# Designing an antibody Fv against a DUF2442 domain-containing protein

Target, a DUF2442 domain-containing protein from Bacteroidales: MLKVTDVEYMGDYSLLCQFSDGKKKYVNLEPLLKYPMFAELKDKSLFTQFGLDGTIFWANGADIAPEFLYDKGTDYPPIAASLACSQGDCPPVSMQGRPQCF

Starting Fv, with heavy (HC) and light (LC) chains each numbered sequentially: VH: QVQLKESGPGILQPSQTLSLTCSFSGFSPYELVMLVSWIRQPSGKGLEWLAHISSTDRKLYNPSLKSRLKISKDTSNNQVFLKITSVDTADTATYYCVQQVVDYWGQGTSVTVSS VL: DIVLTQSPGSLAVSLGQRATISCRASESVSSETVSLLHWYQQKPGQPPKLLIYRASDRFSGIPDRFSGSGSRTDFTLTINPVEADDVATYYCQQSKNYPRTFGAGTKLEIK

Co-folded model of the target and the binder:
């Protein structure tokens, strides 16, 4: 059975979720805020006070099945982040072996 | 599109156990973010939240009735259940099940505890 | 438990006039940027229907003659102008703490 094993707040309404299969996914939860119960979490002081017990939950009773987070999440680290770091004036691989951007 | 329908015994006697069923229909996506609450209303009176259960089986009870309440679900049949033990006339009410995330209410089921 | 005190208990208003219903909480139901206070309308024989959530946000399909205001402990539902279809009982409800609690209701009538 799929479970969420770790969660990190990534700013705004996004979370980094780790799952029981070892995958990590970046999940933007802003689309849920149109529903009245999740709209209560537009206050980031409430949104960031999530708990973890097999999945993510909040004190107002909202929770999200792990399958939703898994299906809506994107892989982390995204391949595009490596490419974005090499765009513009970024030199070839730096002395530290990584592209230097920003 | 989400619909909820309550069913119950209609009438029961003091000291019996009240068993309520909430049957719901409609397409997910709501089943993955489901929170179903039971709320009751005595005739001509206000509303009292009783309990809720989430899609991941997280449960919470009103502390004032906690020892008498049991909430459960059968996900494969789209049903949520509430039991209230040792009923008395104060438990006479209309009982509603509610999909709390989107605020969809059933029509309610009338329960009378007669002496 | 957070106690919600509504006033008045009942209210008679002429068609086209303004109705104002008050809800006071025994402790703050607000966080930094949201108030967890909601308004419901209930007509006889029907379940409650959500009108306003988070103190001032109209629920889908609710006409703009319904408005809500307030913060922390003091909240107001305003109906302006009142129409015949508005005859109902109105409840405030808080979701800041469990158990979720409701006010005792305000019955609106047309005089």
């Amino acid at each position: 059975m799929l479970k969420v094993t770790d969660v990190e707040y990534m700013g705004d309404y996004s979370l980094l979720c780790q799952f029981s299969d070892g995958k990590k996914k970046y999940v933007n939860l802003e689309p849920l805020l149109k529903y009245p119960m999740f709209a209560e979490l537009k206050d980031k002081s409430l949104f960031t006070q999530f708990g973890l017990d097999g999945t993510i939950f909040w004190a107002n009773g909202a929770d999200i099945a792990p399958e939703f987070l898994y299906d809506k999440g994107t892989d982390y680290p995204p391949i595009a982040a490596s490419l974005a770091c090499s765009q513009g004036d970024c030199p070839p691989v730096s002395m530290q072996g990584r592209p230097q951007c920003f | 599109q989400v619909q909820l329908k309550e069913s119950g015994p209609g009438i029961l006697q003091p000291s019996q156990t009240l068993s309520l069923t909430c049957s719901f229909s409609g397409f997910s996506p709501y089943e993955l973010v489901m929170l179903v609450s039971w709320i009751r209303q005595p005739s001509g009176k206000g509303l009292e939240w009783l309990a809720h259960i989430s899609s991941t089986d997280r449960k919470l009870y009103n502390p004032s009735l906690k020892s008498r309440l049991k909430i459960s679900k059968d996900t494969s049949n789209n049903q949520v259940f509430l039991k209230i033990t040792s009923v008395d006339t104060a438990d006479t009410a209309t009982y509603y099940c509610v999909q709390q995330v989107v605020d969809y209410w059933g029509q309610g089921t009338s329960v009378t505890v007669s002496s | 438990d957070i106690v919600l005190t509504q006033s008045p208990g009942s209210l008679a208003v002429s068609l086209g006039q303004r109705a104002t219903i008050s809800c006071r909480a025994s402790e703050s139901v607000s966080s930094e940027t949201v108030s967890l206070l909601h308004w419901y309308q209930q007509k006889p024989g029907q379940p409650p229907k959500l009108l306003i959530y988070r103190a001032s946000d109209r629920f889908s399909g609710i006409p703009d003659r319904f408005s809500g205001s307030g913060s922390r402990t003091d909240f107001t539902l305003t109906i302006n102008p009142v129409e015949a279809d508005d005859v109902a009982t109105y409840y405030c409800q808080q979701s800041k703490n469990y158990p979720r609690t409701f006010g005792a209701g305000t019955k609106l009538e047309i005089k």

Every structure and outcome here is computed rather than measured, and should be read as plausible but untested.

1. The first candidate has alanine in place of HC Ser55, in CDR-H2, and is predicted to bind about as well as the starting design. Serine donates a hydrogen bond to target Asp63, whereas alanine only grazes it. The bond seems dispensable, perhaps because HC Ser54 and Thr56 also engage that carboxylate. The starting design remains the incumbent, the best so far.

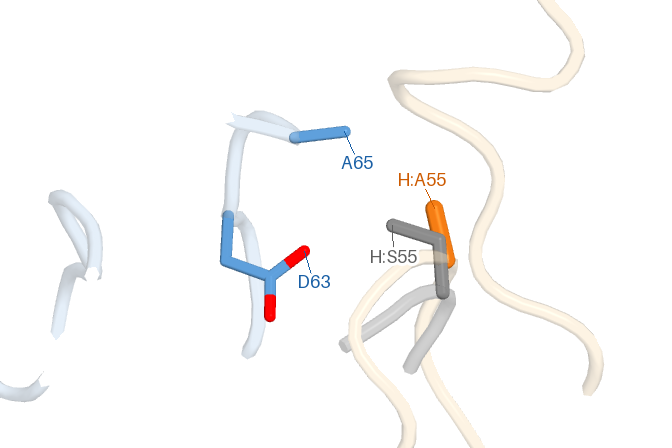
Alanine in place of HC Ser55 near target Asp63 and Ala65, with the old side chain gray, the new one orange and target residues blue. These views use one predicted model apiece and draw its polar contacts as dashes; the text follows the consensus of the predictions, so the two can differ.

2. With isoleucine in place of HC Val33 (CDR-H1), glutamate in place of LC Ser31 (CDR-L1) and phenylalanine in place of LC Tyr98 (CDR-L3), the candidate is predicted to bind better. Isoleucine keeps valine's contacts with target Phe38 and Ile64 and reaches Tyr35 and Phe68, plausibly filling this hydrophobic patch more fully. The LC changes give up hydrogen bonds to target Asp43 and the Asn60 backbone but still rest against those residues, while LC Val34 gains a backbone bond to Asp43. No single change can be credited, and all three enter the incumbent.

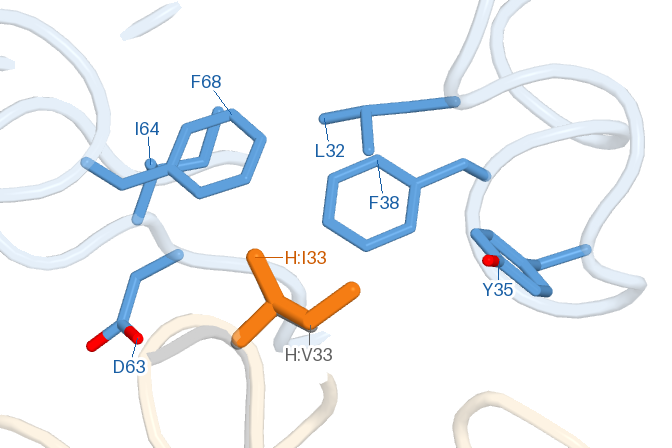
Isoleucine in place of HC Val33, with target Leu32, Tyr35, Phe38, Asp63, Ile64 and Phe68.

3. Serine in place of HC Thr56 (CDR-H2), tyrosine in place of LC Val34 (CDR-L1) and leucine in place of LC Tyr53 (framework) are together predicted to be very harmful. Threonine hydrogen-bonds to target Asp63 and lies against Thr55 and Ala65, and the framework tyrosine covers target Pro36 and Ala39. Neither smaller replacement holds a steady contact. LC Tyr34 leaves target Asp43 for Leu46, and HC Val101 loses its backbone bond to target Met37. The damage is too widespread to assign, and the incumbent stays.

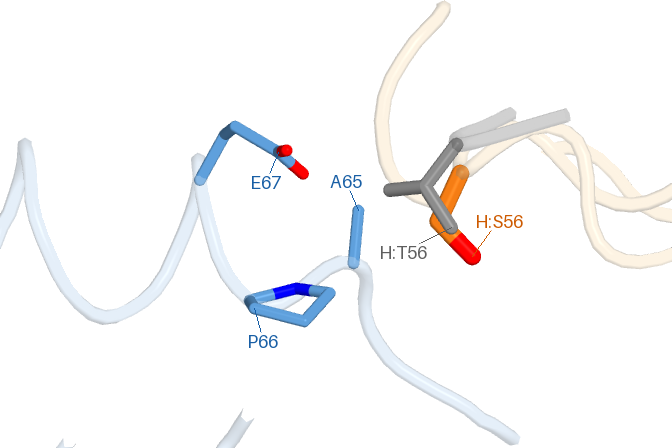
Serine in place of HC Thr56, with the old binder laid onto the new pose, near target Ala65, Pro66 and Glu67.

4. This candidate has leucine in place of HC Val101 (CDR-H3) and serines in place of LC Glu31 and Glu32 (CDR-L1). It is predicted to bind far worse. The serines remove negative charge near target Asp43 and hydrogen-bond to it, which looks favorable. Leucine, however, touches target Tyr35, Met37 and Phe38 without valine's backbone bond to Met37, and HC Ile33 loses Tyr35. The longer side chain may be pushing the backbones apart. None of these changes is kept.

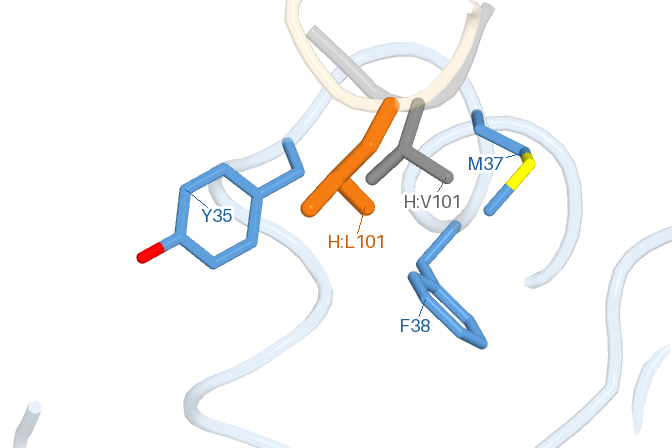
Leucine in place of HC Val101, with target Tyr35, Met37 and Phe38.

5. Leucine in place of LC Phe59, in CDR-L2, is predicted to be harmless. The phenyl ring lies against target Pro36, which leucine hardly reaches. LC Leu50 and Tyr53 also cover that proline, so the ring may add little. With nothing gained, the incumbent keeps phenylalanine.

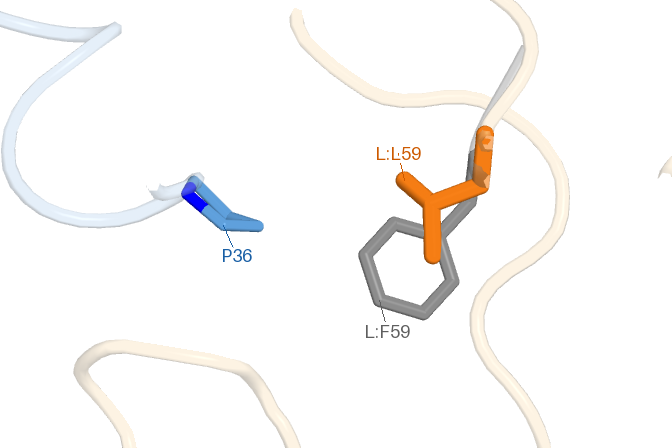
Leucine in place of LC Phe59, beside target Pro36.

6. Next come threonine in place of HC Ile33 (CDR-H1), isoleucine in place of LC Thr33 (CDR-L1) and threonine in place of LC His38 (CDR-L1). Predicted binding is far worse. HC Thr33 gains a hydrogen bond to the target's Asp63 backbone but loses Tyr35 and Phe68, probably a poor trade in a hydrophobic patch. LC Ile33 keeps only the backbone bond to target Asp43, and LC Thr38 appears too short to replace histidine's bond to target Glu40. The incumbent holds.

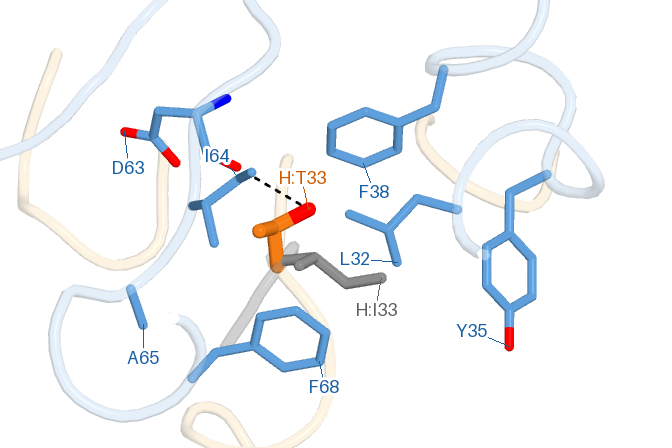
Threonine in place of HC Ile33, with target Tyr35, Phe38, Asp63, Ile64 and Phe68.

7. A candidate with valine in place of HC Ile33, leucine in place of HC Val101 and serine in place of LC Glu31 is predicted to bind far worse. Valine loses target Tyr35 and Ile64, serine regains its bond to target Asp43, and leucine again lacks the backbone bond to target Met37. HC Tyr30 also leaves Tyr35. Leucine is a natural suspect, but the same serine accompanies it in candidate 4, so neither is isolated. All three changes are dropped.

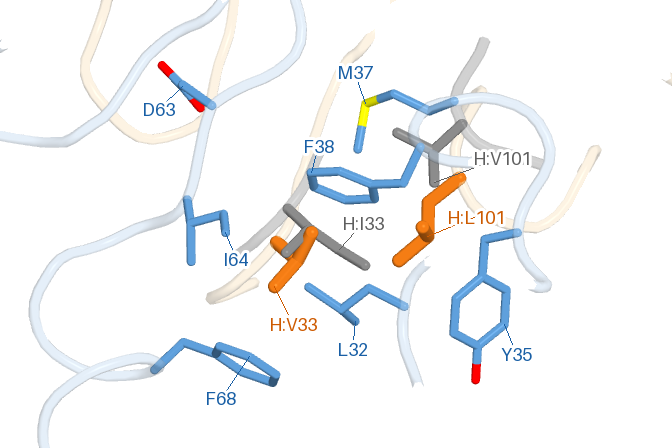
Valine in place of HC Ile33 and leucine in place of HC Val101, with target Tyr35, Met37, Phe38, Ile64 and Phe68.

8. Isoleucine in place of LC Leu36, in CDR-L1, is predicted to be harmful. Both isomers sit against target Glu40, so the difference shows in their neighbors: LC Glu32 and Val34 lose backbone bonds to target Asp43, and LC Ser95 loses its bond to Glu40. Branching next to the backbone may shift the loop, at a cost that new packing by LC His38 and Arg54 does not repay. Leucine stays.

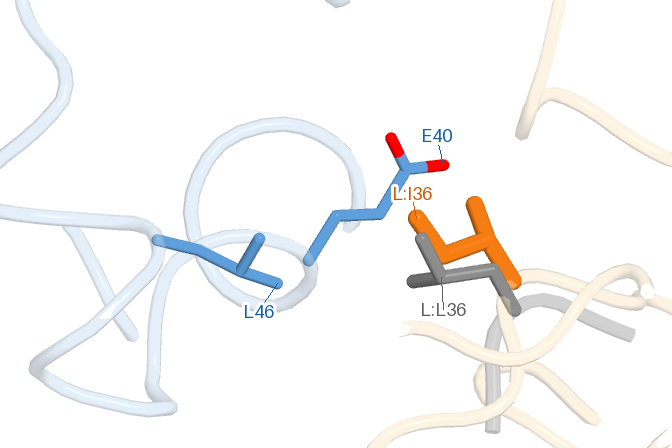
Isoleucine in place of LC Leu36, with target Glu40 and Leu46.

9. Combining leucine in place of HC Ser55, tyrosine in place of LC Leu36 and lysine in place of LC Ser95 (CDR-L3) gives a candidate predicted to bind far worse. The original serines bond to target Asp63 and Glu40, respectively, and LC Leu36 touches Glu40. All three replacements are larger, so crowding is possible, but the complex cannot be placed reliably and offers no contacts to explain the result. The incumbent is unchanged.

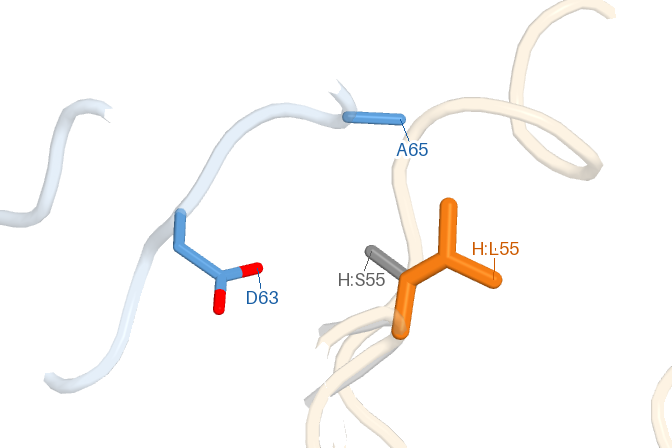
Leucine in place of HC Ser55, near target Asp63 and Ala65.

10. Arginine in place of LC Leu36 is predicted to be very harmful. A positive charge might seem suited to target Glu40, yet arginine merely lies against it, as leucine does, without forming a salt bridge. LC Glu32 and Val34 again lose their backbone bonds to target Asp43, and now touch Leu46. The loop seems to be displaced with no charge pairing in return, and the change is discarded.

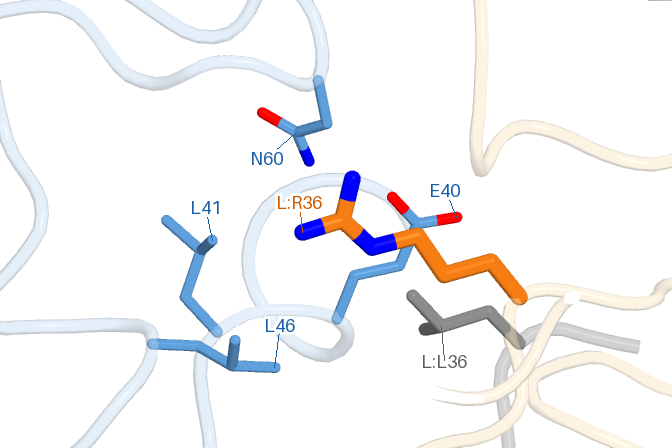
Arginine in place of LC Leu36, with target Glu40, Leu41, Leu46 and Asn60.

11. With tyrosine in place of HC Val101 as its only change, the candidate is predicted to bind far worse. The ring still touches target Met37 and Phe38, extends to Ala62 and hydrogen-bonds to the Asp63 backbone. It gives up target Tyr35 and, as leucine does, the backbone bond to Met37. This suggests a site that needs a compact side chain to let the backbones meet. The incumbent retains valine.

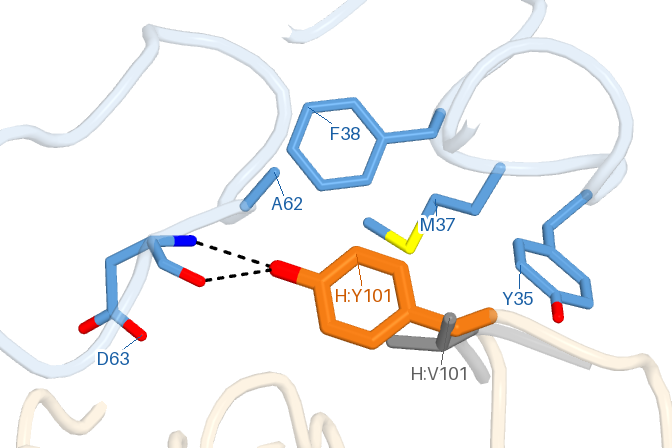
Tyrosine in place of HC Val101, with target Tyr35, Met37, Phe38, Ala62 and Asp63.

12. Isoleucine in place of LC Thr33, now on its own, is predicted to be harmless. Threonine's side-chain hydrogen bond to target Asp43 becomes a packing contact, while the backbone bond survives. The hydroxyl therefore seems optional, and the loss in candidate 6 more likely comes from its other changes. The incumbent stays as it is.

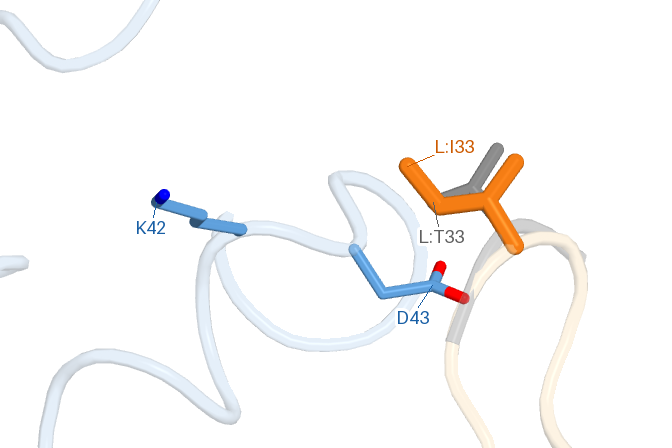
Isoleucine in place of LC Thr33, with target Lys42 and Asp43.

13. Glycine in place of HC Leu32, in CDR-H1, is predicted to be helpful. Leucine touches target Ala65, Glu67 and Phe68, whereas glycine keeps only the backbone bond to Ala65. HC Leu35 also loses target Gly61, so the contacts do not explain the gain. Glycine may relieve crowding or allow an easier backbone conformation. This candidate becomes the incumbent.

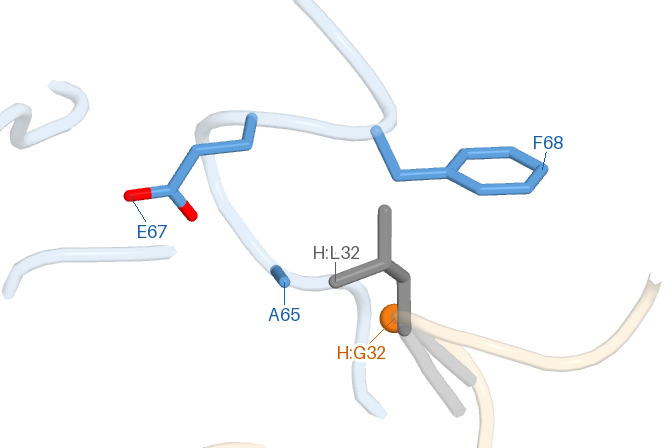
Glycine in place of HC Leu32, with target Ala65, Glu67 and Phe68.

14. The candidate with histidine in place of HC Ser54, in CDR-H2, is predicted to bind worse. Serine's hydrogen bond to target Asp63 gives way to simple packing, and HC Thr56 no longer packs against target Thr55 or Asp63. HC Arg58 gains a salt bridge to Asp63, apparently too little to compensate. The ring is probably too bulky for this spot, and serine remains.

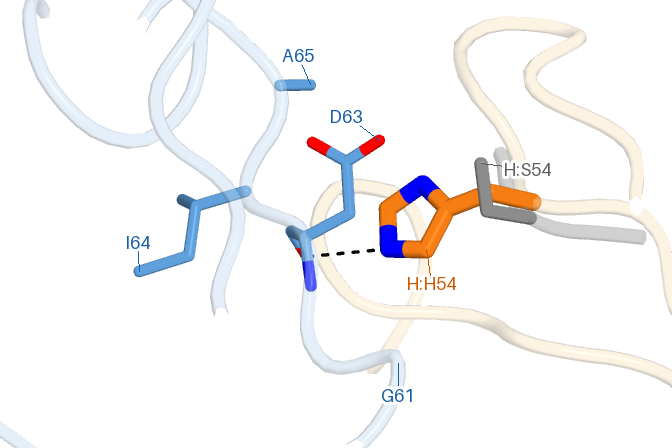
Histidine in place of HC Ser54, with target Gly61, Asp63, Ile64 and Ala65.

15. Valine in place of HC Leu35 (CDR-H1), with threonine in place of LC Val34 and phenylalanine in place of LC Leu36 (both CDR-L1), is predicted to be helpful. HC Val35 preserves the contact with target Met37. LC Thr34 leaves target Asp43, and both new LC residues lie against Glu40 and Leu46. A broad nonpolar ring suits that leucine and the glutamate's carbon stem, which may outweigh the lost bonds from LC residue 34 to Asp43 and from LC Arg100 to the target's Asn60 backbone. The three changes join the incumbent, their separate shares unknown.

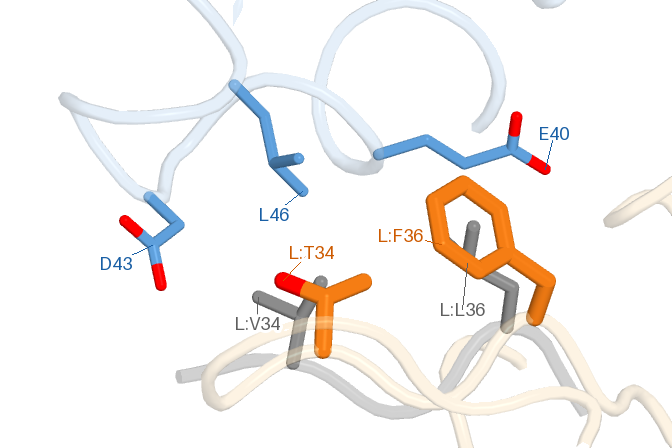
Threonine in place of LC Val34 and phenylalanine in place of LC Leu36, with target Glu40, Asp43 and Leu46.

16. Aspartate in place of LC Glu32, in CDR-L1, leaves predicted binding about the same. The shorter side chain turns a packing contact with target Ser45 into a hydrogen bond, and LC Thr34 gains bonds to target Asp43. A negative charge still sits close to Asp43, and the extra bonds bring no evident benefit. Glutamate stays.

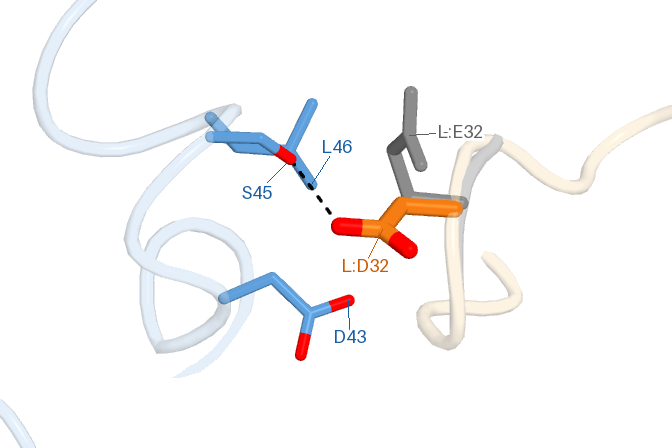
Aspartate in place of LC Glu32, with target Asp43, Ser45 and Leu46.

The best design overall is candidate 15, which carries the changes from candidates 2, 13 and 15. It has a confidently modelled interface and is predicted to bind far better than the starting design.

Final sequence: VH: QVQLKESGPGILQPSQTLSLTCSFSGFSPYEGIMVVSWIRQPSGKGLEWLAHISSTDRKLYNPSLKSRLKISKDTSNNQVFLKITSVDTADTATYYCVQQVVDYWGQGTSVTVSS VL: DIVLTQSPGSLAVSLGQRATISCRASESVSEETTSFLHWYQQKPGQPPKLLIYRASDRFSGIPDRFSGSGSRTDFTLTINPVEADDVATYYCQQSKNFPRTFGAGTKLEIK

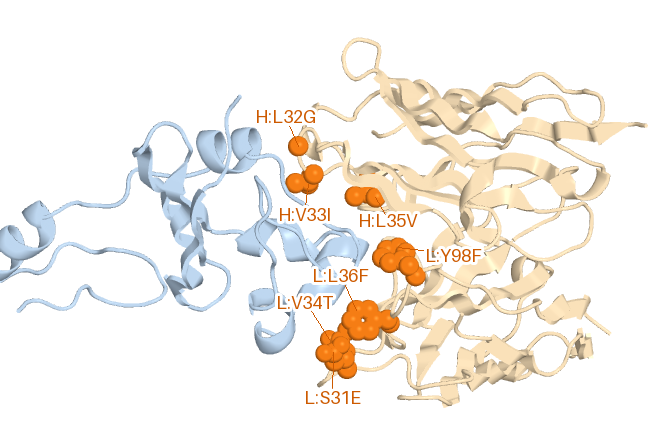
The whole final complex, with the target pale blue, the binder pale orange and side chains that differ from the start as orange spheres.

The predictions favor a close nonpolar fit against the target's Tyr35, Met37, Phe38, Ile64 and Phe68. Isoleucine at HC 33 covers much of this patch, and compact valine at HC 101 allows the backbone bond to Met37. At HC 32 they prefer glycine, which keeps the backbone bond to target Ala65. Around target Asp63 they favor small hydroxyl side chains, HC Ser54 and Thr56, with HC Arg58 pairing with target Asp53.

On the light chain, the favored design covers target Pro36 and Ala39 with LC Tyr53, hydrogen-bonds to target Glu40 through LC His38 and Ser95, and sets LC Thr34 and Phe36 against Glu40 and Leu46. Support for these residues comes mainly from grouped changes. HC 55 and LC 32, 33 and 59 each tolerate the single substitution tested alone there.

The predictions argue against larger side chains at HC 101 or HC 54, against isoleucine or arginine at LC 36 and, less certainly, against a smaller or polar residue at HC 33. A new hydrogen bond or a nearby opposite charge is not expected to help when it disturbs the surrounding fit.